User: The target is a response regulator from Bacteroidota, possibly just one domain of it.

Target sequence: MKQILVVDDEKLVREGIQEALADEGYAVYTASNGNEAIKALQVFVPDVIITDIIMPEADGIEVLLHAKKLQPKPRIIAISGGGRISANDHLATARKLGADVILTKPFSIETLLEAIEKQ

Starting nanobody: QVQLVESGGGLVQAGGSLRLSCAASERTSRFNAMGWFRQAPGKEREFVAAIGIISGSTDYADSVKGRFTISRDNNKNTISLQMNSLKPEDTAVYYCAALSFFGSPRPLENYDHWGQGTQVTVSS

The predicted pose of the binder on its target:
Amino acid sequence: MKQILVVDDEKLVREGIQEALADEGYAVYTASNGNEAIKALQVFVPDVIITDIIMPEADGIEVLLHAKKLQPKPRIIAISGGGRISANDHLATARKLGADVILTKPFSIETLLEAIEKQ
Amino acid sequence: QVQLVESGGGLVQAGGSLRLSCAASERTSRFNAMGWFRQAPGKEREFVAAIGIISGSTDYADSVKGRFTISRDNNKNTISLQMNSLKPEDTAVYYCAALSFFGSPRPLENYDHWGQGTQVTVSS
Repeated sequence: MKQILVVDDEKLVREGIQEALADEGYAVYTASNGNEAIKALQVFVPDVIITDIIMPEADGIEVLLHAKKLQPKPRIIAISGGGRISANDHLATARKLGADVILTKPFSIETLLEAIEKQ
Repeated sequence: QVQLVESGGGLVQAGGSLRLSCAASERTSRFNAMGWFRQAPGKEREFVAAIGIISGSTDYADSVKGRFTISRDNNKNTISLQMNSLKPEDTAVYYCAALSFFGSPRPLENYDHWGQGTQVTVSS
């Protein structure tokens, strides 16, 4: 059973993704901010991390940098809601730092499943 | 095409209560979230509340938190908004909306289905 960590500070988004992926047969864990995510990654290595790039505390870039050090390295899906800073600049930085897939909110379950399963 | 139909609007005195309902023409489980927006005369449509259809997680605008409660009826493909302690500034047309995608429930542009609205008027 593939283990997925979902990191998003918006409860409705985080829990919506969690429930949809659980319905698809994944073991889904959540974190509501980067600090929570980094603590979780100290005690288990997921197969996939889905993380929002822009969050109030430790941002998704810090989560990504921590995830890159894990062995085996999880698949990293970076997501962005657009926002306060150019989404293209944040997503380009995330890709340069090792994100495997970039998604812009809002996105469909089909798009998310493709991001998880491709490669 | 999905249709959303609001009901339960009306005139109420300040301090009173109303319960709005929104019926969907398809099973609500096809949506990730549903919610309520409102628009007062001369103002922009604003977020009121949302509920995650599967998870039941809720989100409320600060102006209504503690007074309004959004809920889902699993058997009837509806969501409801219980509005207590109503104030004249709550006077608006209330719109039901549905969001098929994963995204923030707050921006109105994320919602892909809308109802026609129901009038709520709160008198002094």

Every structure here, and every gain, loss or tie, is computed rather than measured.

Numbering sequentially along each chain, the binder's Phe102 in CDR3 touches target Gly16, Ile17, Ala20, Phe107, Ser108 and Ile109. Say whether phenylalanine 102 to leucine raises binding.

Reply: It is predicted to, and this mutant becomes the current lead. Leu102 keeps target Gly16, Ile17 and Phe107, plus a backbone-to-backbone hydrogen bond with Phe107. The binder's Ser55 gains hydrogen bonds to target Glu15 and Glu19, while its Ala33 leaves target Leu12. A smaller hydrophobe may let the loops settle better.

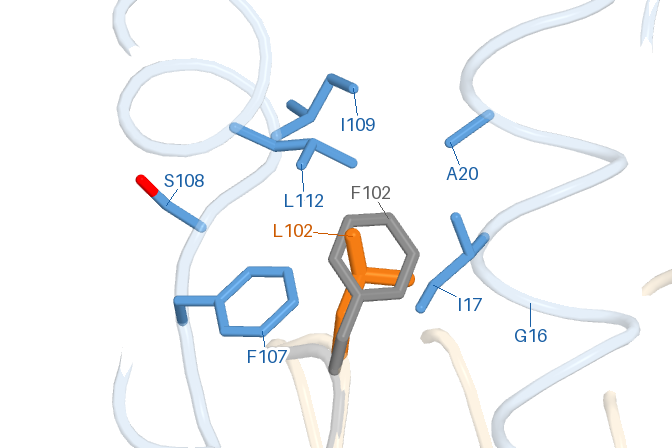
Phenylalanine 102 to leucine near target Ile17 and Phe107, with the old side chain gray, the new one orange and the target blue. Here and below, any dashes link polar atoms that lie close in one sampled model; only those that persist from model to model count as bonds in the text.

User: The binder's Ser57 in CDR2 rests against target Lys11 and hydrogen-bonds to Glu15. With serine 57 to leucine, would binding get stronger?

Reply: No, it is predicted to weaken sharply. Leu57 touches target Glu15 but cannot hydrogen-bond to it, and the Lys11 contact goes. A greasy group probably suits this charged patch poorly.

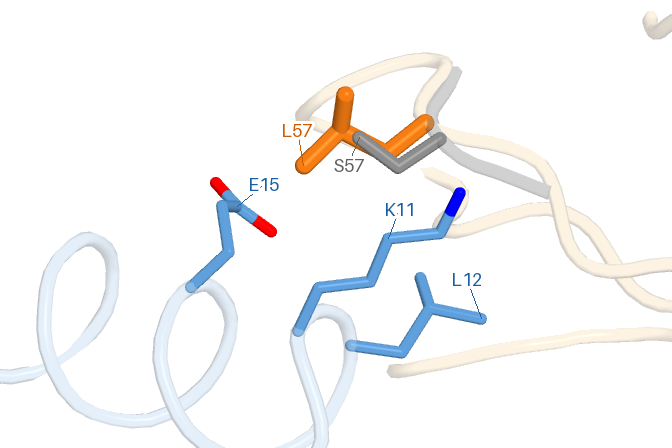
Serine 57 to leucine beside target Lys11, Leu12 and Glu15.

User: Should serine 57 to arginine, replacing that same partner of target Glu15, go into affinity maturation?

Reply: No; it seems to undermine predicted binding badly, and no reliable pose emerges. Arginine could pair with glutamate in principle, but may be too long here.

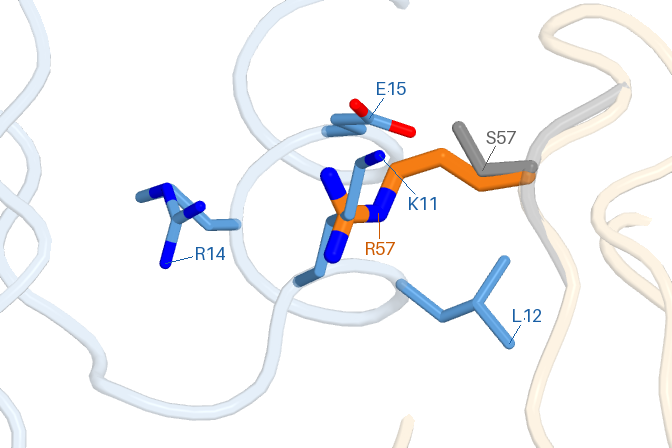
Serine 57 to arginine, overlaid on the lead's pose near target Lys11, Arg14 and Glu15.

User: The binder's Ile51 in CDR2 only grazes target Leu12. How does isoleucine 51 to leucine affect the bound state?

Reply: The modelled complex is destabilised. Leu51 grazes the same residue, but binder Ser55 loses its backbone hydrogen bond to target Glu19. The altered branching may shift the loop.

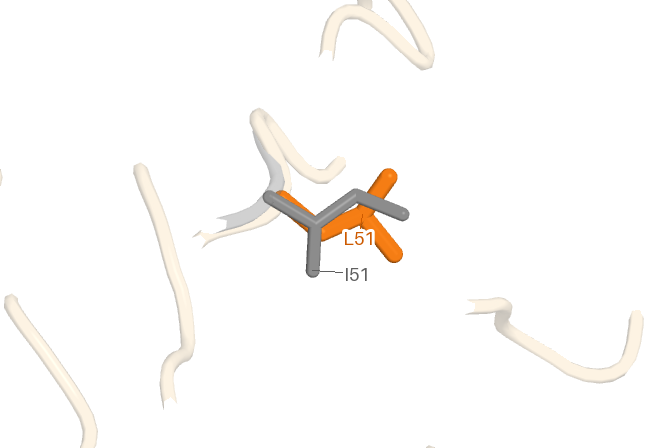
Isoleucine 51 to leucine, with no target residue near enough to draw.

User: The binder's Ile54 in CDR2 lies against target Glu19. Does the isoleucine 54 to tryptophan mutant bind less well than the current lead?

Reply: Yes, far less well in the prediction. Trp54 still meets target Glu19, so the contacts hardly explain the drop. A bulky ring may be awkward beside that acid.

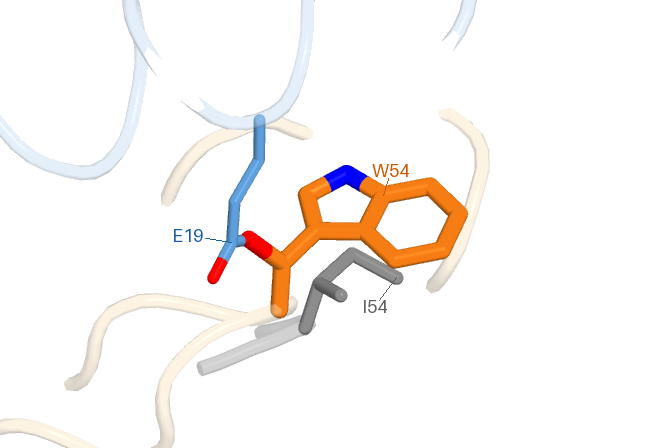
Isoleucine 54 to tryptophan beside target Glu19.

User: Back at the binder's Ser57, which touches target Lys11 and Glu15, say whether serine 57 to aspartate raises binding.

Reply: It doesn't; predicted binding falls steeply, and the binder's placement becomes uncertain. Target Glu15 may repel aspartate. With leucine and arginine also losing, the site seems to favor a small, neutral hydrogen-bond donor.

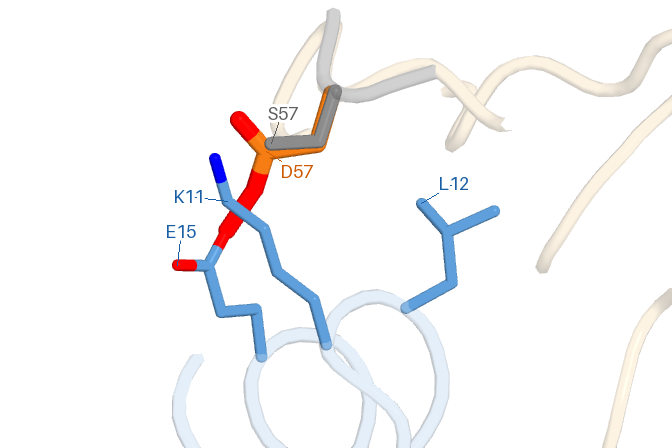
Serine 57 to aspartate near target Lys11 and Glu15.

User: The binder's Asp59 in CDR2 brushes target Leu12, and its Gly103 in CDR3 brushes Val13, Lys105 and Pro106. Would aspartate 59 to glutamate with glycine 103 to alanine strengthen binding?

Reply: No, it is expected to weaken greatly, with no dependable pose. Even a methyl might crowd position 103, but the two mutations cannot be judged separately.

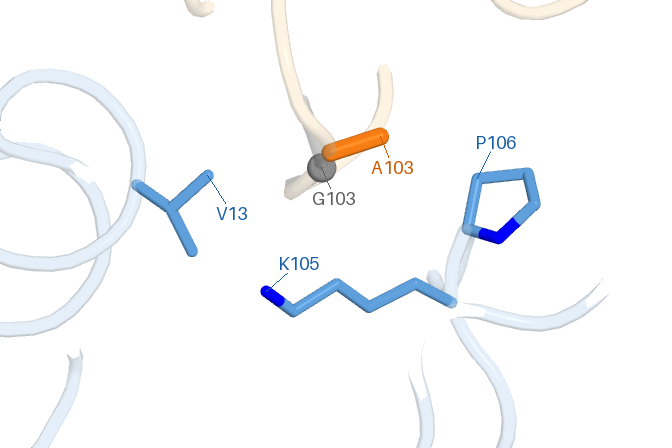
Glycine 103 to alanine near target Val13, Lys105 and Pro106.

User: The binder's Ser55 in CDR2 hydrogen-bonds to target Glu15 and, through backbone, to Glu19. Should serine 55 to glutamine go into affinity maturation?

Reply: It is optional; predicted binding seems unaffected, so the lead keeps serine. Gln55 lies against both target glutamates and hydrogen-bonds to Glu19. The added packing may offset the lost bond to Glu15.

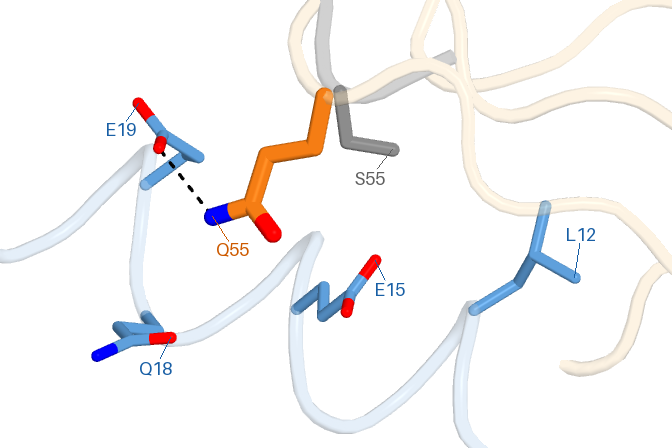
Serine 55 to glutamine near target Glu15, Gln18 and Glu19.

User: The binder's Gly103 skims target Val13, Lys105 and Pro106, while its Glu109 has no steady contact. What do glycine 103 to valine and glutamate 109 to glutamine together do to the bound state?

Reply: It is predicted to be strongly destabilised, with no settled pose. Valine could crowd the target or strain a turn that needs glycine, though the other mutation may contribute.

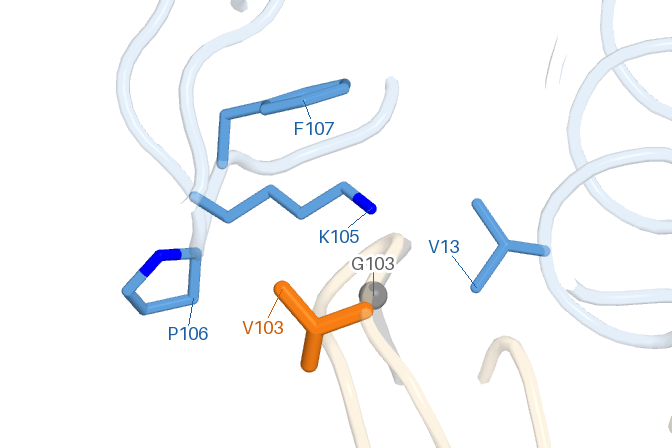
Glycine 103 to valine near target Val13, Lys105, Pro106 and Phe107.

User: The binder's Ser104 in CDR3 hydrogen-bonds to target Glu10. Does the serine 104 to phenylalanine mutant bind less well than the current lead?

Reply: Yes, much less well by prediction, and it has no trustworthy pose. Phenylalanine removes the hydroxyl and probably forces a large nonpolar ring against the target's acid.

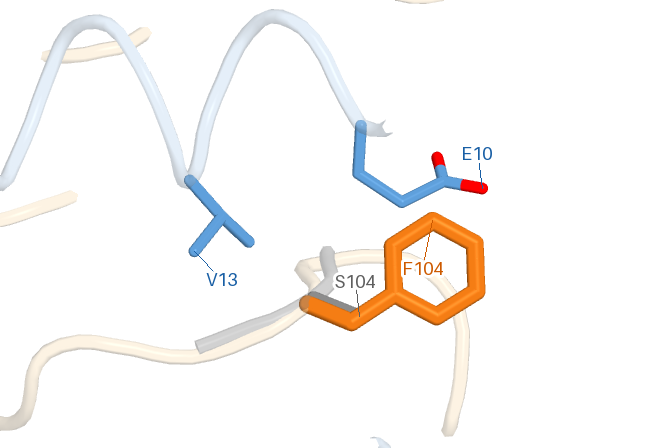
Serine 104 to phenylalanine beside target Glu10 and Val13.

User: Say whether serine 104 to valine, replacing that same partner of target Glu10, raises binding.

Reply: It doesn't; it lowers predicted binding severely, again leaving the pose unresolved. Valine is far smaller than phenylalanine, so the missing hydrogen bond may matter more than bulk.

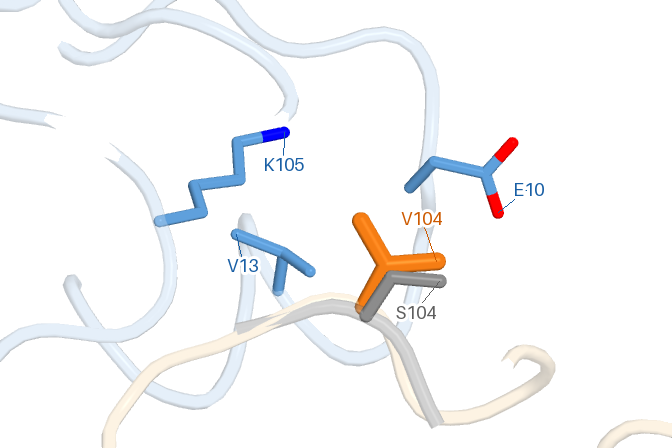
Serine 104 to valine near target Glu10, Val13 and Lys105.

User: The binder's Ile53 in CDR2 makes no lasting contact with the target. Would isoleucine 53 to leucine make binding stronger?

Reply: No, it is predicted to weaken instead. Leu53 also stays off the target, and binder Ser57 newly touches target Leu12. The contacts don't explain the loss, which may come from loop shape.

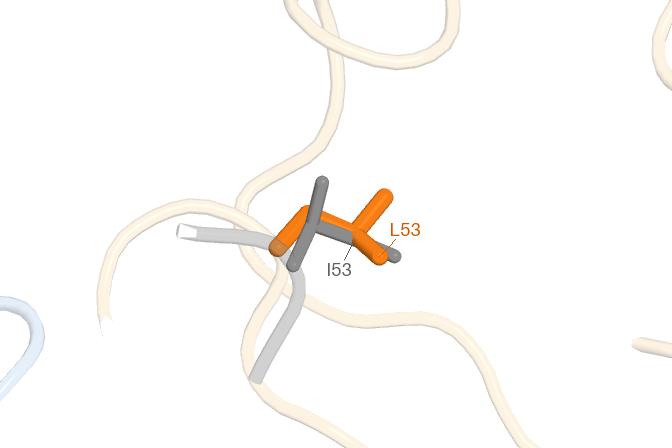
Isoleucine 53 to leucine, with no target residue within drawing range.

User: The binder's Phe101 in CDR3 lies along target Pro106, Phe107 and Ser108. Should phenylalanine 101 to glutamate go into affinity maturation?

Reply: Yes; it seems to boost predicted binding, and this mutant becomes the current lead. Glu101 touches the same target residues, so the contacts leave the gain unexplained. The ring appears dispensable, and a flexible chain may follow this target loop more easily.

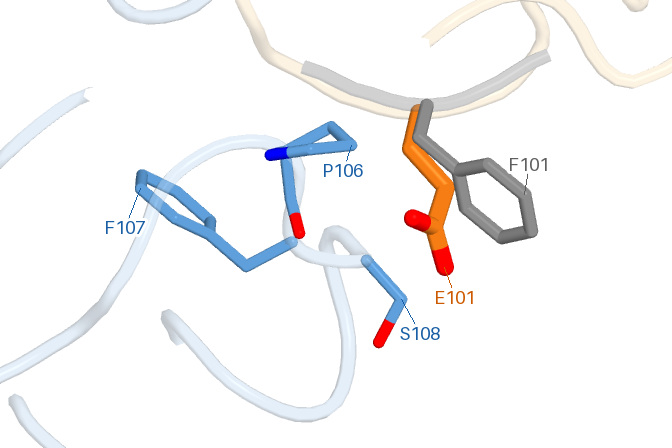
Phenylalanine 101 to glutamate along target Pro106, Phe107 and Ser108.

User: The binder's Asn32 in CDR1 just reaches target Gly16. How would you characterise the impact of asparagine 32 to tyrosine on the bound state?

Reply: Its computed stability is essentially unaltered, so asparagine stays. Tyr32 meets target Ala20, and binder Arg30 forms a salt bridge with target Asp23, but binder Glu101 loses target Pro106 and Ser108. These changes plausibly cancel.

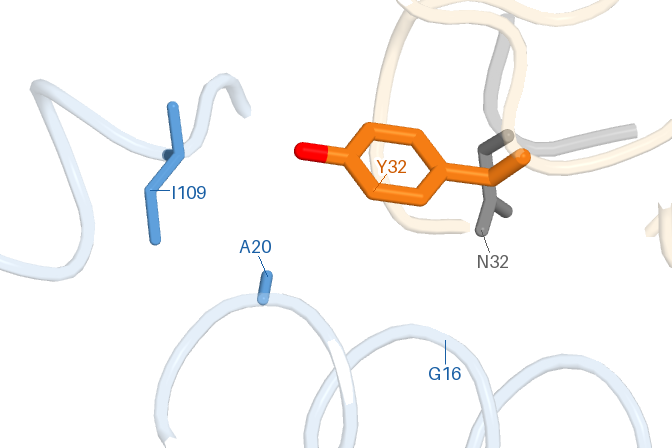
Asparagine 32 to tyrosine near target Gly16, Ala20 and Ile109.

User: In the binder's CDR2, Gly52 grazes target Leu12 and Ile54 rests on Glu19. With glycine 52 to leucine and isoleucine 54 to glycine, does it bind less well than the current lead?

Reply: No, it is predicted to bind better, and both mutations enter the current lead. Leu52 covers target Leu12, Glu15 and Gly16, while Gly54 hardly reaches Glu19. Binder Asp59 now presses on target Leu12 and binder Leu102 on Ile109, although some contacts go, including binder Ser55's hydrogen bond to target Glu15. Leucine may fill a gap over the helix while glycine relaxes the loop, but neither can be credited alone.

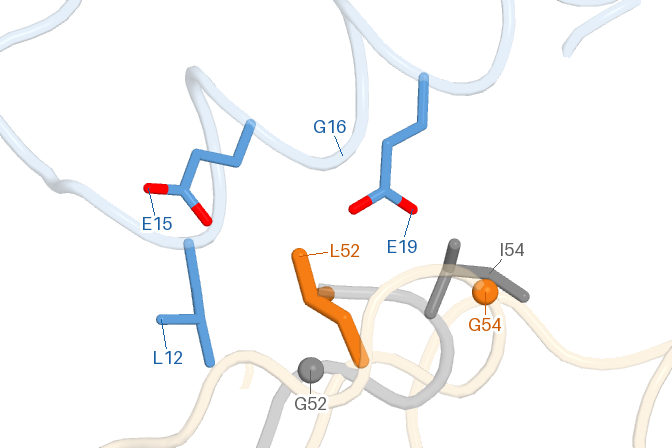
Glycine 52 to leucine and isoleucine 54 to glycine beside target Leu12, Glu15, Gly16 and Glu19.

User: The binder's Gly103 sits lightly against target Val13, Lys105 and Pro106, and its Ser104 bonds to Glu10. Say whether glycine 103 to asparagine with serine 104 to glutamate raises binding.

Reply: It doesn't; predicted binding drops heavily, with no credible pose. Glutamate would face the like charge of target Glu10, and asparagine may not fit. Either could be responsible.

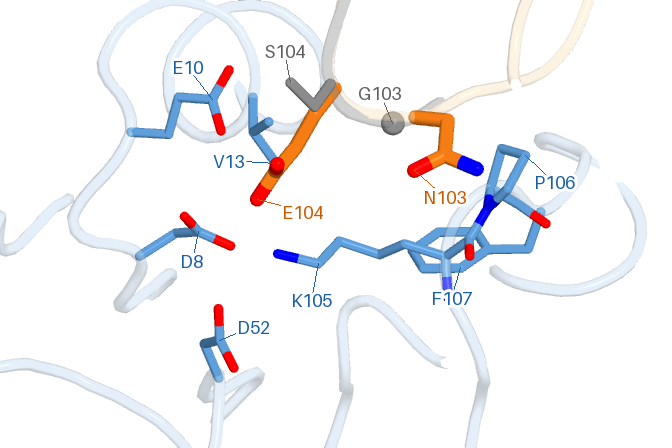
Glycine 103 to asparagine and serine 104 to glutamate, overlaid on the lead's pose near target Asp8, Glu10 and Lys105.

User: The binder's Glu101 contacts target Pro106, Phe107 and Ser108. If it carried glutamate 101 to methionine, would binding get stronger?

Reply: No, predicted binding stays about the same, and glutamate is kept. Met101 holds target Pro106 and Phe107 but loses Ser108. This suggests that a flexible, unbranched chain matters more here than negative charge.

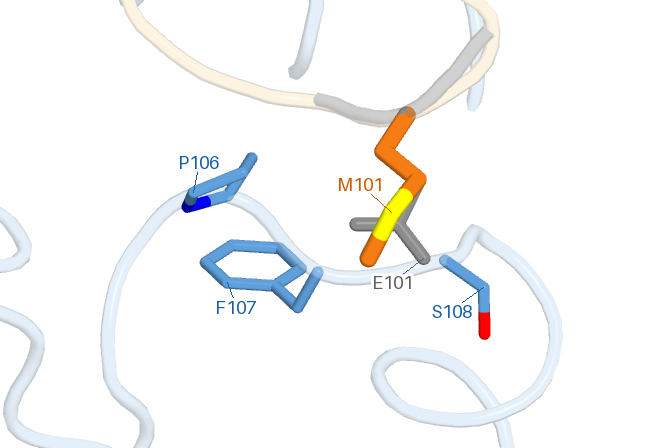
Glutamate 101 to methionine along target Pro106, Phe107 and Ser108.

User: The binder's Asp59 leans on target Leu12, close to the like-charged Glu10. Should aspartate 59 to phenylalanine go into affinity maturation?

Reply: No; it seems to undermine predicted binding severely, and no convincing pose remains. Removing the like charge might have helped, but the ring may not fit. The earlier mutant with glutamate here also lost, though it carried a second mutation.

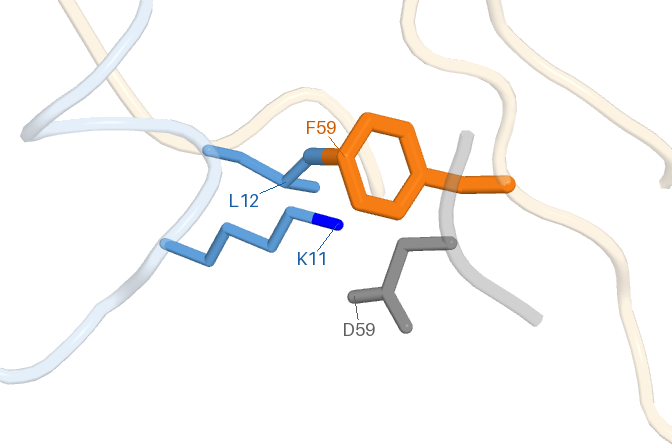
Aspartate 59 to phenylalanine near target Lys11 and Leu12.

User: Which design is best overall, and what does this target want from a binder?

Reply: The best carries glycine 52 to leucine, isoleucine 54 to glycine, phenylalanine 101 to glutamate and phenylalanine 102 to leucine. It is predicted to bind far better than the start, with a confidently modelled interface.

Final sequence: QVQLVESGGGLVQAGGSLRLSCAASERTSRFNAMGWFRQAPGKEREFVAAILIGSGSTDYADSVKGRFTISRDNNKNTISLQMNSLKPEDTAVYYCAALSELGSPRPLENYDHWGQGTQVTVSS

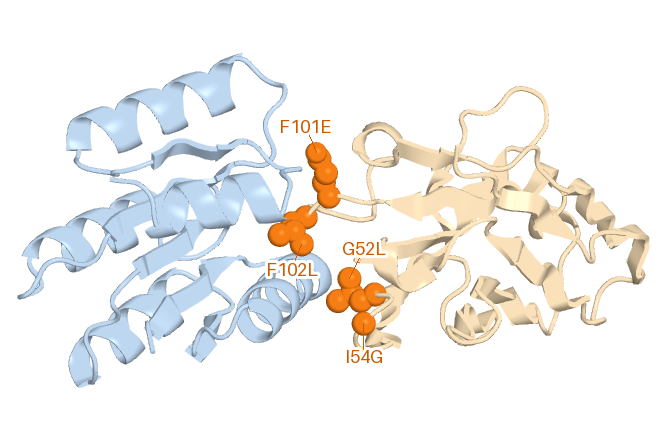
The final complex, with the target pale blue, the binder pale orange and the changed side chains as orange spheres.

The predictions favor medium-sized hydrophobes on the target's helical face. Binder Leu102 sits against target Ile17, Ala20, Phe107 and Ile109, with a backbone hydrogen bond to Phe107. Binder Leu52, introduced together with Gly54, joins Asp59 and Pro105 around target Leu12. Along the target loop at Pro106, supported by binder Asn110, position 101 favors a flexible chain such as glutamate or methionine.

The target's acids favor neutral hydrogen-bonding partners: binder Ser104 for Glu10, Ser57 for Glu15, and serine or glutamine at 55 for Glu19.

The predictions argue against replacing the binder's Ser57 or Ser104, placing aromatic rings at 54 or 59, or swapping Ile51 or Ile53 for leucine. They also favor keeping Gly103, although it was only ever changed alongside another residue.